# Fitting a nanobody to a high-potential iron-sulfur protein

A surface that mixes hydrocarbon with amides and positive charges makes competing demands on a binder. Its nonpolar groups favor close packing, while its polar groups need either a partner or continued access to water. The site considered here has this mixed character, and lies on a protein from Oceanospirillales that contains a high-potential iron-sulfur protein family domain. The binder is a nanobody. Nothing here comes from a binding experiment: every structure and every outcome is computed.

Target sequence: MQSRRDFLKKTAIGASLIPLATVSLADDKVVSVDEPMAKNFGYILNAADAKGEEKYQAGQKCENCVLYVEGNKGCNLFQGRQVNPEGWCRAWALKPGTTL

Starting nanobody: QVQLVESGGGLVQAGGSLRLSCAASGSIDGFHLSGWYRQAPGKERELVAAILLNGWTNYADSVKGRFTISRDNAKNTVYLQMNSLKPEDTAVYYCNFIKVIVYGGGYTTDNYWGKGTPVTVSS

A model of the two together, with the target as the first chain:
């Protein structure tokens, strides 16, 4: 598929040629690493990239965080918006009853 | 069910100070995160400050060095001390608590919001 932004052509009612719309996450329900709240908590998509963070310890990731919502990849820090399960942020804490 | 009541907002001149309080109707033991957000007219709600259960604090860049978040578990209250206020700090301020409730077979995470307290900083 071309790099043009074909979503603008949807307003012109043009049917895009066979793009498989990969809607793995809800539209504006996915947390961006560039939004202010994500930056403030150091949210990153890959926890391995957090090695320089003071609070980071190997094995920490969104998927094992107490704020992570099983089943829909949500995070309660971000009001239920979706995070990458392999991500990390400074609000991380281990799920009760689990170990790293 | 926890209810949150904000207080301490109002009108203040630039350079002044306010202290916001967010009192919870029940124990705040087990709150993983307590925080303050703000929303100015026509803008998205943004984080101001947060304090984690382990005492770690996090601030928006626009308020670092001017605002201080703290909590008092005995009073079930979270405070935001706002110094050197600017007209750009004008907004409705909301407190937010995320509580982890552990029970015999698991846990839940509950998110609580206050109704908001307006702050107006005049130039």
């Amino acid at each position: 598929m071309q790099s043009r932004r074909d979503f603008l052509k949807k307003t012109a009612i043009g049917a895009s040629l066979i793009p498989l719309a990969t809607v793995s996450l809800a539209d504006d329900k996915v947390v961006s690493v560039d939004e202010p709240m994500a930056k403030n908590f150091g949210y990153i998509l890959n926890a391995a990239d957090a090695k320089g963070e003071e609070k980071y310890q190997a094995g920490q990731k969104c998927e094992n965080c107490v704020l992570y919502v099983e089943g829909n990849k949500g995070c309660n820090l971000f009001q239920g918006r979706q995070v990458n399960p392999e991500g990390w942020c400074r609000a991380w804490a281990l799920k009760p009853g689990t170990t790293l | 069910q926890v209810q949150l009541v904000e207080s301490g907002g109002g009108l203040v001149q630039a350079g002044g100070s306010l202290r916001l309080s967010c009192a919870a109707s029940g124990s705040i033991d087990g709150f993983h995160l307590s925080g303050w957000y703000r929303q100015a007219p026509g803008k998205e709600r943004e984080l101001v400050a947060a304090i984690l259960l382990n005492g770690w604090t996090n601030y928006a860049d626009s308020v670092k060095g001017r605002f201080t978040i703290s909590r008092d578990n005995a009073k079930n209250t979270v405070y935001l001390q706002m110094n050197s206020l600017k007209p750009e700090d004008t907004a409705v301020y909301y407190c937010n608590f995320i509580k982890v409730i552990v029970y015999g077979g698991g846990y839940t995470t509950d998110n609580y919001w206050g109704k908001g307290t307006p702050v107006t900083v005049s130039s």

Residues are numbered sequentially along each chain, without an antibody numbering scheme. In the starting model, the nanobody's CDR2 loop and nearby framework meet a helical patch at the target's Met37, Asn40 and Phe41. CDR1 and CDR3 reach target loops that carry Val66, Asn76, Ala91 and Pro96. Each round alters the baseline, meaning the best design so far, and is judged against it.

## Round 1: W56E

Trp56, in CDR2, rests against the target's Phe41, Lys55 and Arg90. With glutamate in its place, the nanobody is a poorer predicted binder, and the baseline stays. The variant has no reliable pose from which to read contacts. An acid might seem to suit lysine and arginine, but it probably cannot replace the broad indole face, which can cover both an aromatic ring and the hydrocarbon stems of basic residues.

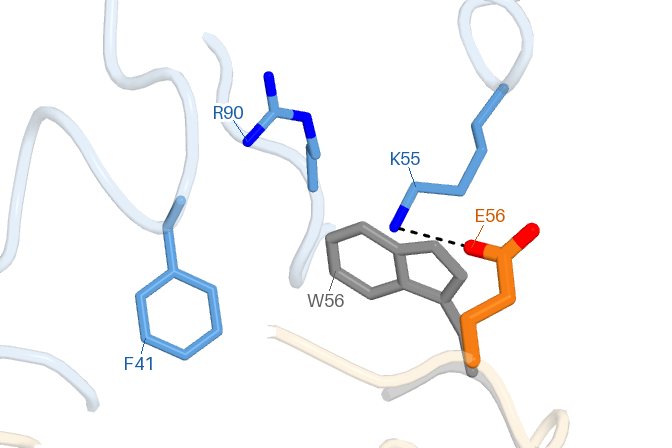
W56E beside the target's Phe41, Lys55 and Arg90, with the old side chain gray, the new one orange and target residues blue. The close-ups each come from a single predicted structure, whose polar contacts are dashed; a bond that most other predictions lack is treated as absent in the text.

## Round 2: V100T and Y107H

Both positions lie in CDR3. Val100 touches the target's Val66, while Tyr107 lies against Val66, Lys95 and Pro96. Predicted binding is essentially unchanged, and the pair is not kept. Thr100 and His107 retain those contacts, and His107 adds a hydrogen bond to the Val66 backbone. Preserved shape may explain the tolerance: threonine is branched like valine, and histidine still offers a flat aromatic ring.

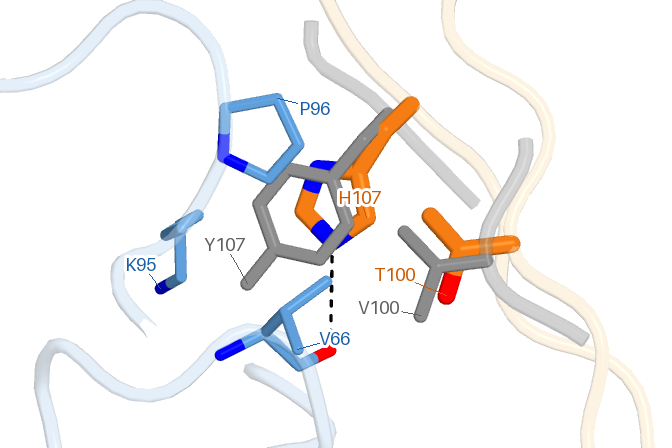
V100T and Y107H near the target's Val66, Lys95 and Pro96, with the old binder laid onto the new pose.

## Round 3: N58G

Asn58, in CDR2, hydrogen-bonds to the backbone of the target's Asn40 and packs against Asn40 and Phe41. Removing its side chain makes little difference to predicted binding, so asparagine remains. Gly58 has no persistent contact with the target. The amide's interactions may only just repay the cost of taking it out of water.

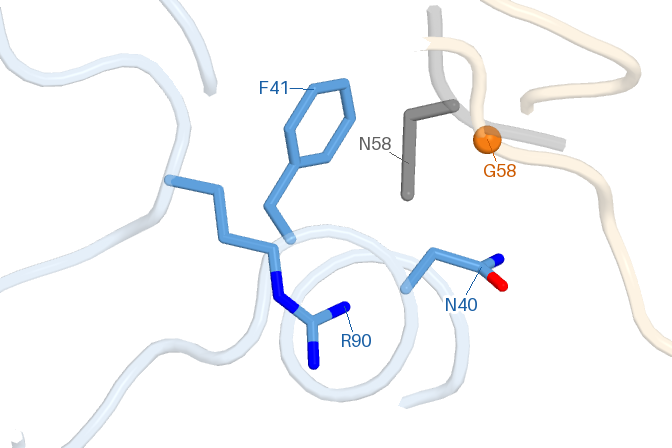
N58G with the target's Asn40, Phe41 and Arg90.

## Round 4: L52V and Y107I

Leu52 of CDR2 touches the target's Ala91, and Tyr107 spans the target's Val66, Lys95 and Pro96. Together, the changes are predicted to impair binding and are dropped. The model cannot place this variant with confidence. Valine may fall short of Ala91, or branched isoleucine may fit poorly where a ring lay, but the two effects cannot be separated.

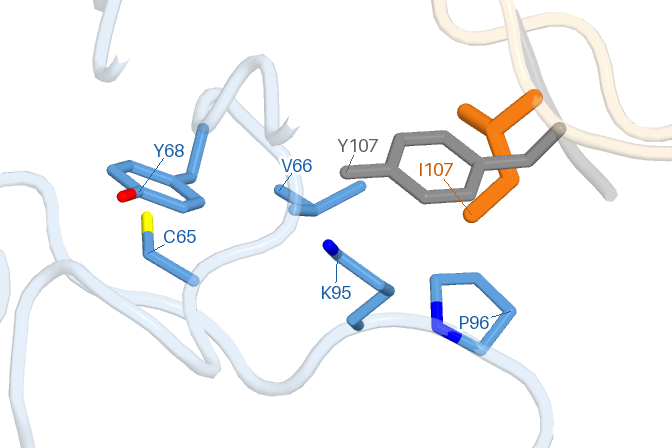
Y107I among the target's Cys65, Val66, Tyr68, Lys95 and Pro96.

## Round 5: Y107N

Here Tyr107 alone is replaced, at its contact with the target's Val66, Lys95 and Pro96. The asparagine variant is predicted to bind more weakly, and tyrosine stays. No dependable pose emerges. Since histidine was tolerated alongside V100T, polarity alone is an unlikely explanation; a small amide probably covers too little of the valine and proline.

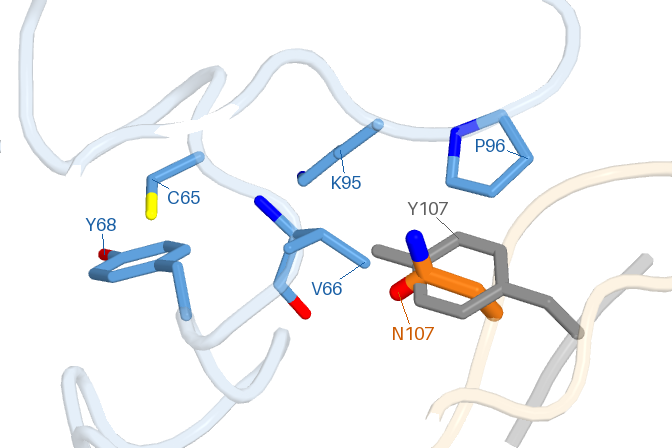
Y107N laid onto the earlier design's pose, near the target's Cys65, Val66, Tyr68, Lys95 and Pro96.

## Round 6: N58F

Phenylalanine replaces the Asn58 amide that meets the target's Asn40 and Phe41. There is no appreciable predicted gain or loss, and the baseline holds. Phe58 packs against the target's Phe41 and Arg90 but gives up the hydrogen bond to Asn40. This could be an even trade, although the similar result with glycine suggests that neither set of contacts contributes much in this design.

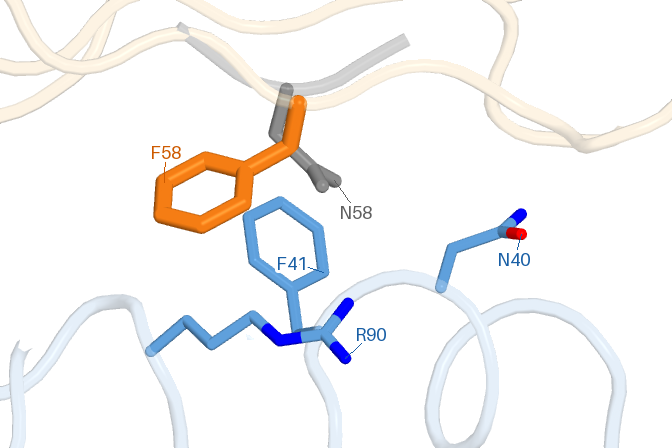
N58F beside the target's Asn40, Phe41 and Arg90.

## Round 7: V100M

Val100 makes a compact contact with the target's Val66. Predicted binding is reduced with methionine, which is not adopted. The variant's placement is uncertain. Given that threonine was accommodated in round 2, a short, branched shape may matter more here than hydrophobicity, and a long, flexible chain may crowd the loop.

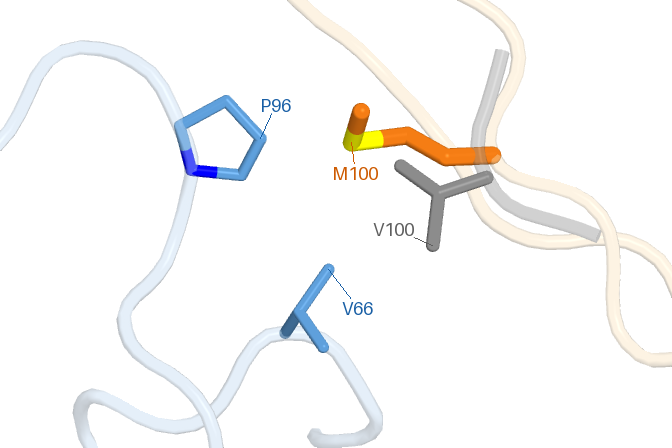
V100M near the target's Val66 and Pro96.

## Round 8: N54S

Asn54, in CDR2, only grazes the target's Lys55. Serine leaves predicted binding about where it was and is not carried forward. Ser54 forms no lasting target contact. Exchanging one small, neutral, polar residue for another probably matters little when the original contact is so faint.

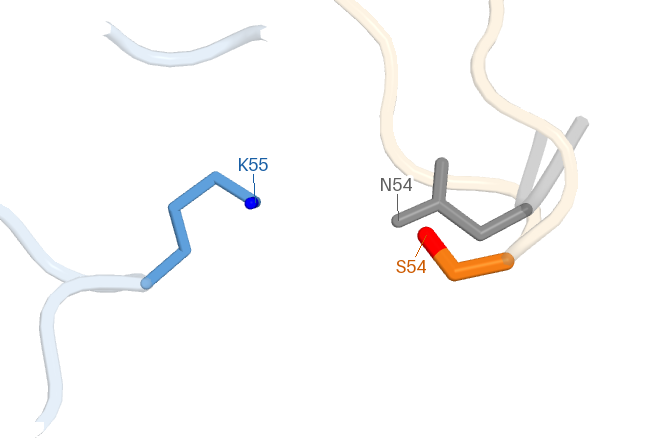
N54S with the target's Lys55.

## Round 9: Y107E

This change puts an acid in place of the ring that lies on the target's Val66, Lys95 and Pro96. The result is a predicted loss, so Tyr107 is retained. With no trustworthy pose, there is no evidence of a salt bridge to Lys95. Any attraction to the lysine is probably outweighed by lost ring packing and the cost of bringing a charge against nonpolar groups.

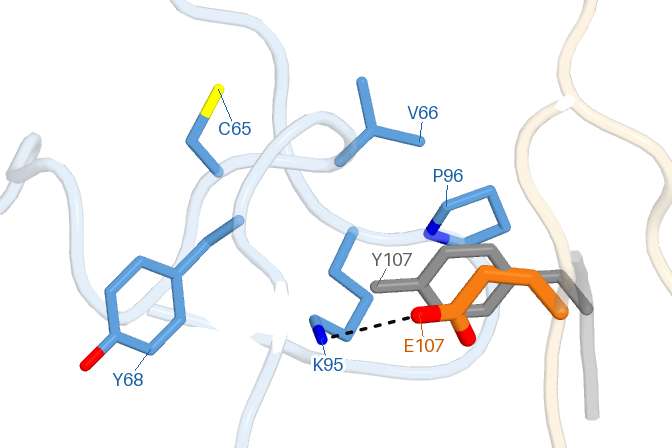
Y107E among the target's Cys65, Val66, Tyr68, Lys95 and Pro96.

## Round 10: A50F and I98M

Ala50 of CDR2 sits against the target's Phe41, and Ile98 of CDR3 touches the target's Asn76. The double variant is a poorer predicted binder and is set aside. Its binding geometry is unresolved. A phenyl ring may not fit where a methyl group already reaches the target, though methionine at position 98 could also be responsible.

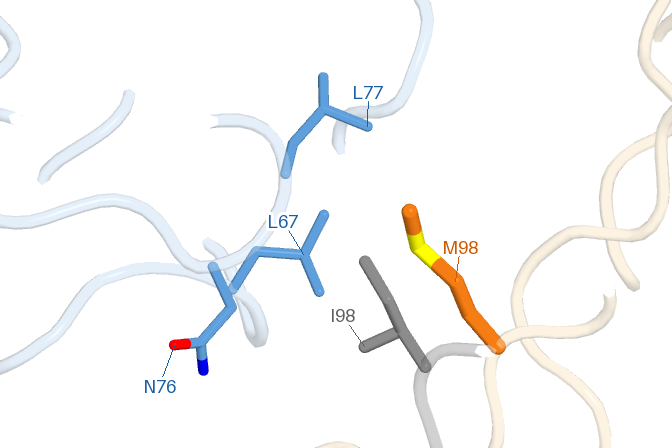
I98M near the target's Leu67, Asn76 and Leu77.

## Round 11: Y107Q

Glutamine, longer than asparagine and uncharged, takes the place of Tyr107 over the target's Val66, Lys95 and Pro96. The change is predicted to impair binding, and the starting design remains the baseline. The pose is again uncertain. Of the replacements tried here, only histidine has preserved predicted binding, which suggests that this patch favors an aromatic ring.

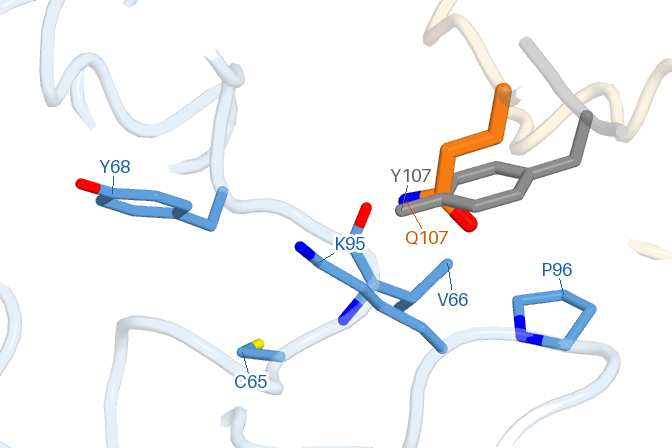
Y107Q laid onto the earlier design's pose, beside the target's Cys65, Val66, Tyr68, Lys95 and Pro96.

## Round 12: T109V

Thr109, in CDR3, hydrogen-bonds to the backbone of the target's Val66 and touches the target's Asn76. With valine, the nanobody is predicted to bind more tightly, and this variant becomes the baseline. Val109 packs against both Val66 and Asn76, while the binder's Asn111 gains a hydrogen bond to the target's Gln79. Swapping a hydroxyl for a methyl preserves shape and makes the side chain cheaper to bury, which seems to be worth more than the lost hydrogen bond.

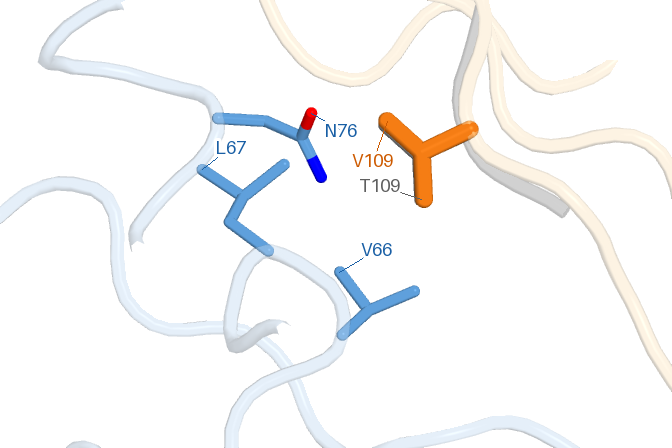
T109V near the target's Val66, Leu67 and Asn76, with the old binder laid onto the new pose.

## Round 13: W56T and V109H

Trp56 contacts the target's Phe41, Lys55 and Arg90, and the newly installed Val109 contacts the target's Val66 and Asn76. Replacing both brings a large predicted loss, and neither change is kept. No convincing pose is found. Threonine removes most of the indole's surface, while histidine puts a larger polar ring where valine fitted. Two parts of the interface may therefore suffer at once, in unknown proportions.

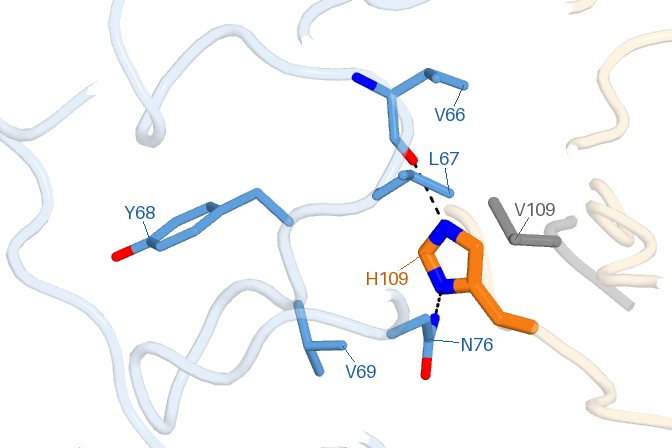
V109H among the target's Val66, Leu67, Tyr68, Val69 and Asn76.

## Round 14: T57I

Thr57, in CDR2, has no stable contact with the target. Isoleucine here is predicted to improve binding and joins T109V in the baseline. Ile57 makes no steady contact either. Elsewhere, the binder's Trp56 now touches the target's Glu54, and the hydrogen bond from the binder's Asn111 to the target's Gln79 disappears. These contacts do not clearly explain the gain; an indirect effect on the shape of CDR2 is possible.

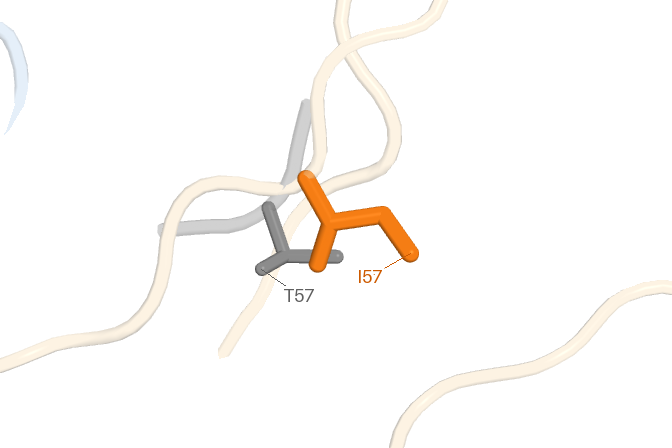
T57I, with no target residue close enough to be drawn.

## Round 15: G30N

Gly30, in CDR1, does not regularly touch the target. Predicted binding is much the same with asparagine, and glycine stays. Asn30 also finds no partner. The contact between the binder's Trp56 and the target's Glu54 vanishes without evident cost, so it is probably not the source of the previous round's gain.

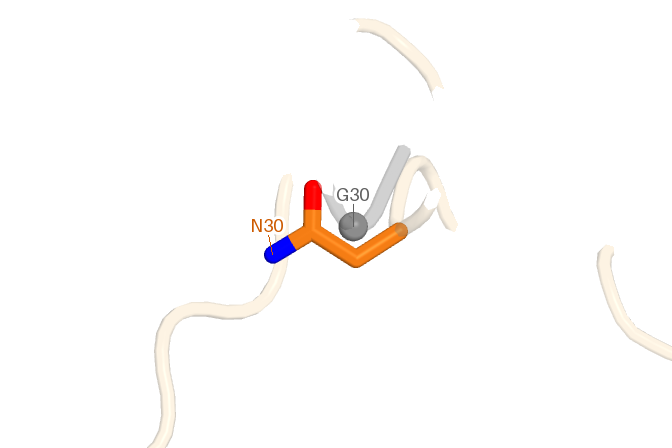
G30N, with no target residue near enough to be shown.

## Round 16: N54D and N58T

In the baseline, Asn54 brushes the target's Lys55 and Arg90, and Asn58 hydrogen-bonds to the backbone of the target's Asn40. The double variant is a far better predicted binder, and both changes enter the baseline.

Asp54 forms a salt bridge with Arg90. Thr58 keeps the backbone hydrogen bond, adds another to Asn40 itself, and packs against Asn40 and the target's Phe41. The backbone of the binder's Tyr59 also hydrogen-bonds to Asn40. Meanwhile, the binder's Trp56 settles against Phe41 and leaves the target's Glu54 and Lys55, and the binder's Leu47 loses contact with Phe41.

Aspartate supplies a complementary charge that asparagine and serine lack, and unlike W56E it leaves the tryptophan in place. Threonine combines a compact packing surface with a hydroxyl, which glycine and phenylalanine cannot offer. Either or both could underlie the gain, since neither is tested alone.

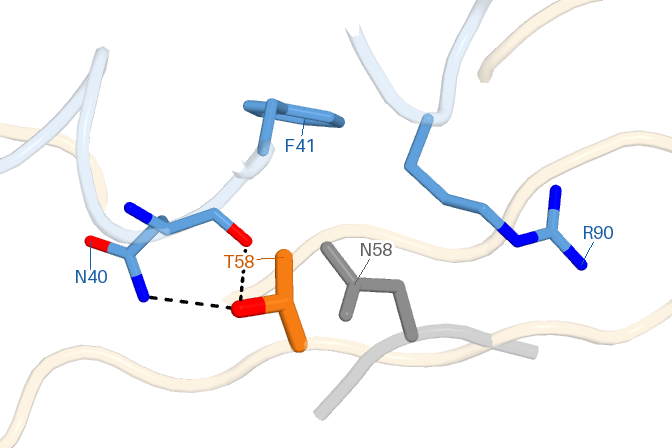
N58T with the target's Asn40, Phe41 and Arg90.

## Round 17: L53S

Leu53, next to Asp54 in CDR2, has no consistent target contact. Serine neither improves nor impairs predicted binding appreciably, and leucine is retained. Ser53 likewise stays out of the interface, which probably explains why so different a side chain is tolerated.

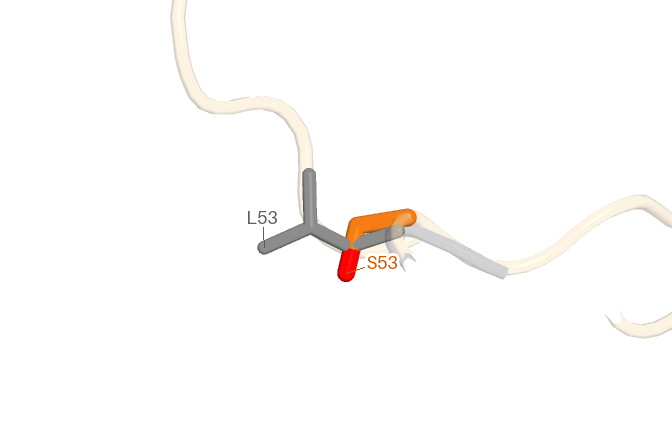
L53S, with no target residue within drawing range.

## Round 18: I98L

Ile98 now makes only glancing contact with the target's Leu67, Asn76 and Leu77. Its isomer leucine leaves predicted binding effectively unchanged and is not adopted. Leu98 skims Asn76 and Leu77, while the binder's Val109 picks up contact with Leu67. Such loose packing apparently does not distinguish between the two branching patterns.

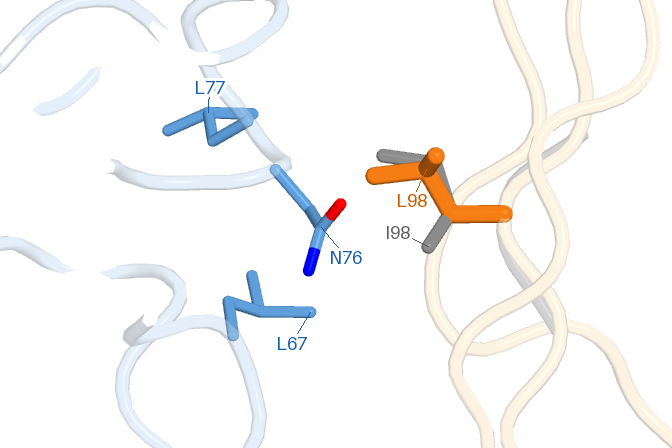
I98L beside the target's Leu67, Asn76 and Leu77.

## The resulting design

The best design is the baseline from round 16, carrying N54D, T57I, N58T and T109V. It is predicted to bind far more tightly than the starting nanobody, and its interface is modelled with confidence.

Final nanobody: QVQLVESGGGLVQAGGSLRLSCAASGSIDGFHLSGWYRQAPGKERELVAAILLDGWITYADSVKGRFTISRDNAKNTVYLQMNSLKPEDTAVYYCNFIKVIVYGGGYTVDNYWGKGTPVTVSS

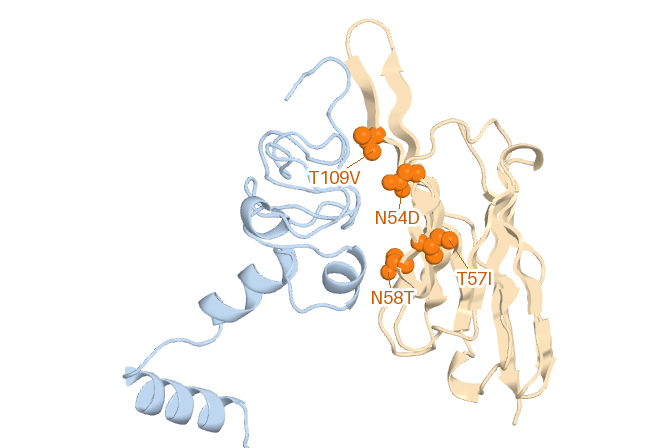
The whole final complex, with the target pale blue, the binder pale orange and side chains that differ from the start as orange spheres.

## What the predictions favor at this site

Around the target's Asn40, Phe41 and Arg90, the predictions favor aromatic packing flanked by short polar side chains. The binder's Trp56 covers Phe41 and Arg90, Asp54 pairs with Arg90, and Thr58 hydrogen-bonds to Asn40; the last two are supported only as a pair. Isoleucine is favored at binder position 57, for reasons the contacts leave open.

Around the target's Val66, Lys95 and Pro96, the preference is for an aromatic ring at binder position 107, a short, branched residue at 100, and a compact, nonpolar valine at 109.

Other modelled contacts complete the interface, though no round tests them individually. The binder's His32 hydrogen-bonds to the backbone of the target's Ala91, which the binder's Leu52 also touches. The binder's Leu33, Tyr37 and Leu47 meet the target's helical patch, its Val102 rests on Pro96, and its Asn111 and Trp113 engage Gln79. Binder positions 30 and 53 appear more permissive.

The predictions argue against trading the ring at binder position 56 or 107 for an acid merely because a basic residue is near, against amides at 107, and against a long chain at 100. Bulk at 50 or 109 and a shorter side chain at 52 are also suspect, although each appears only in a double change. The favored design keeps its rings against the target and places charge and hydrogen-bonding groups beside them.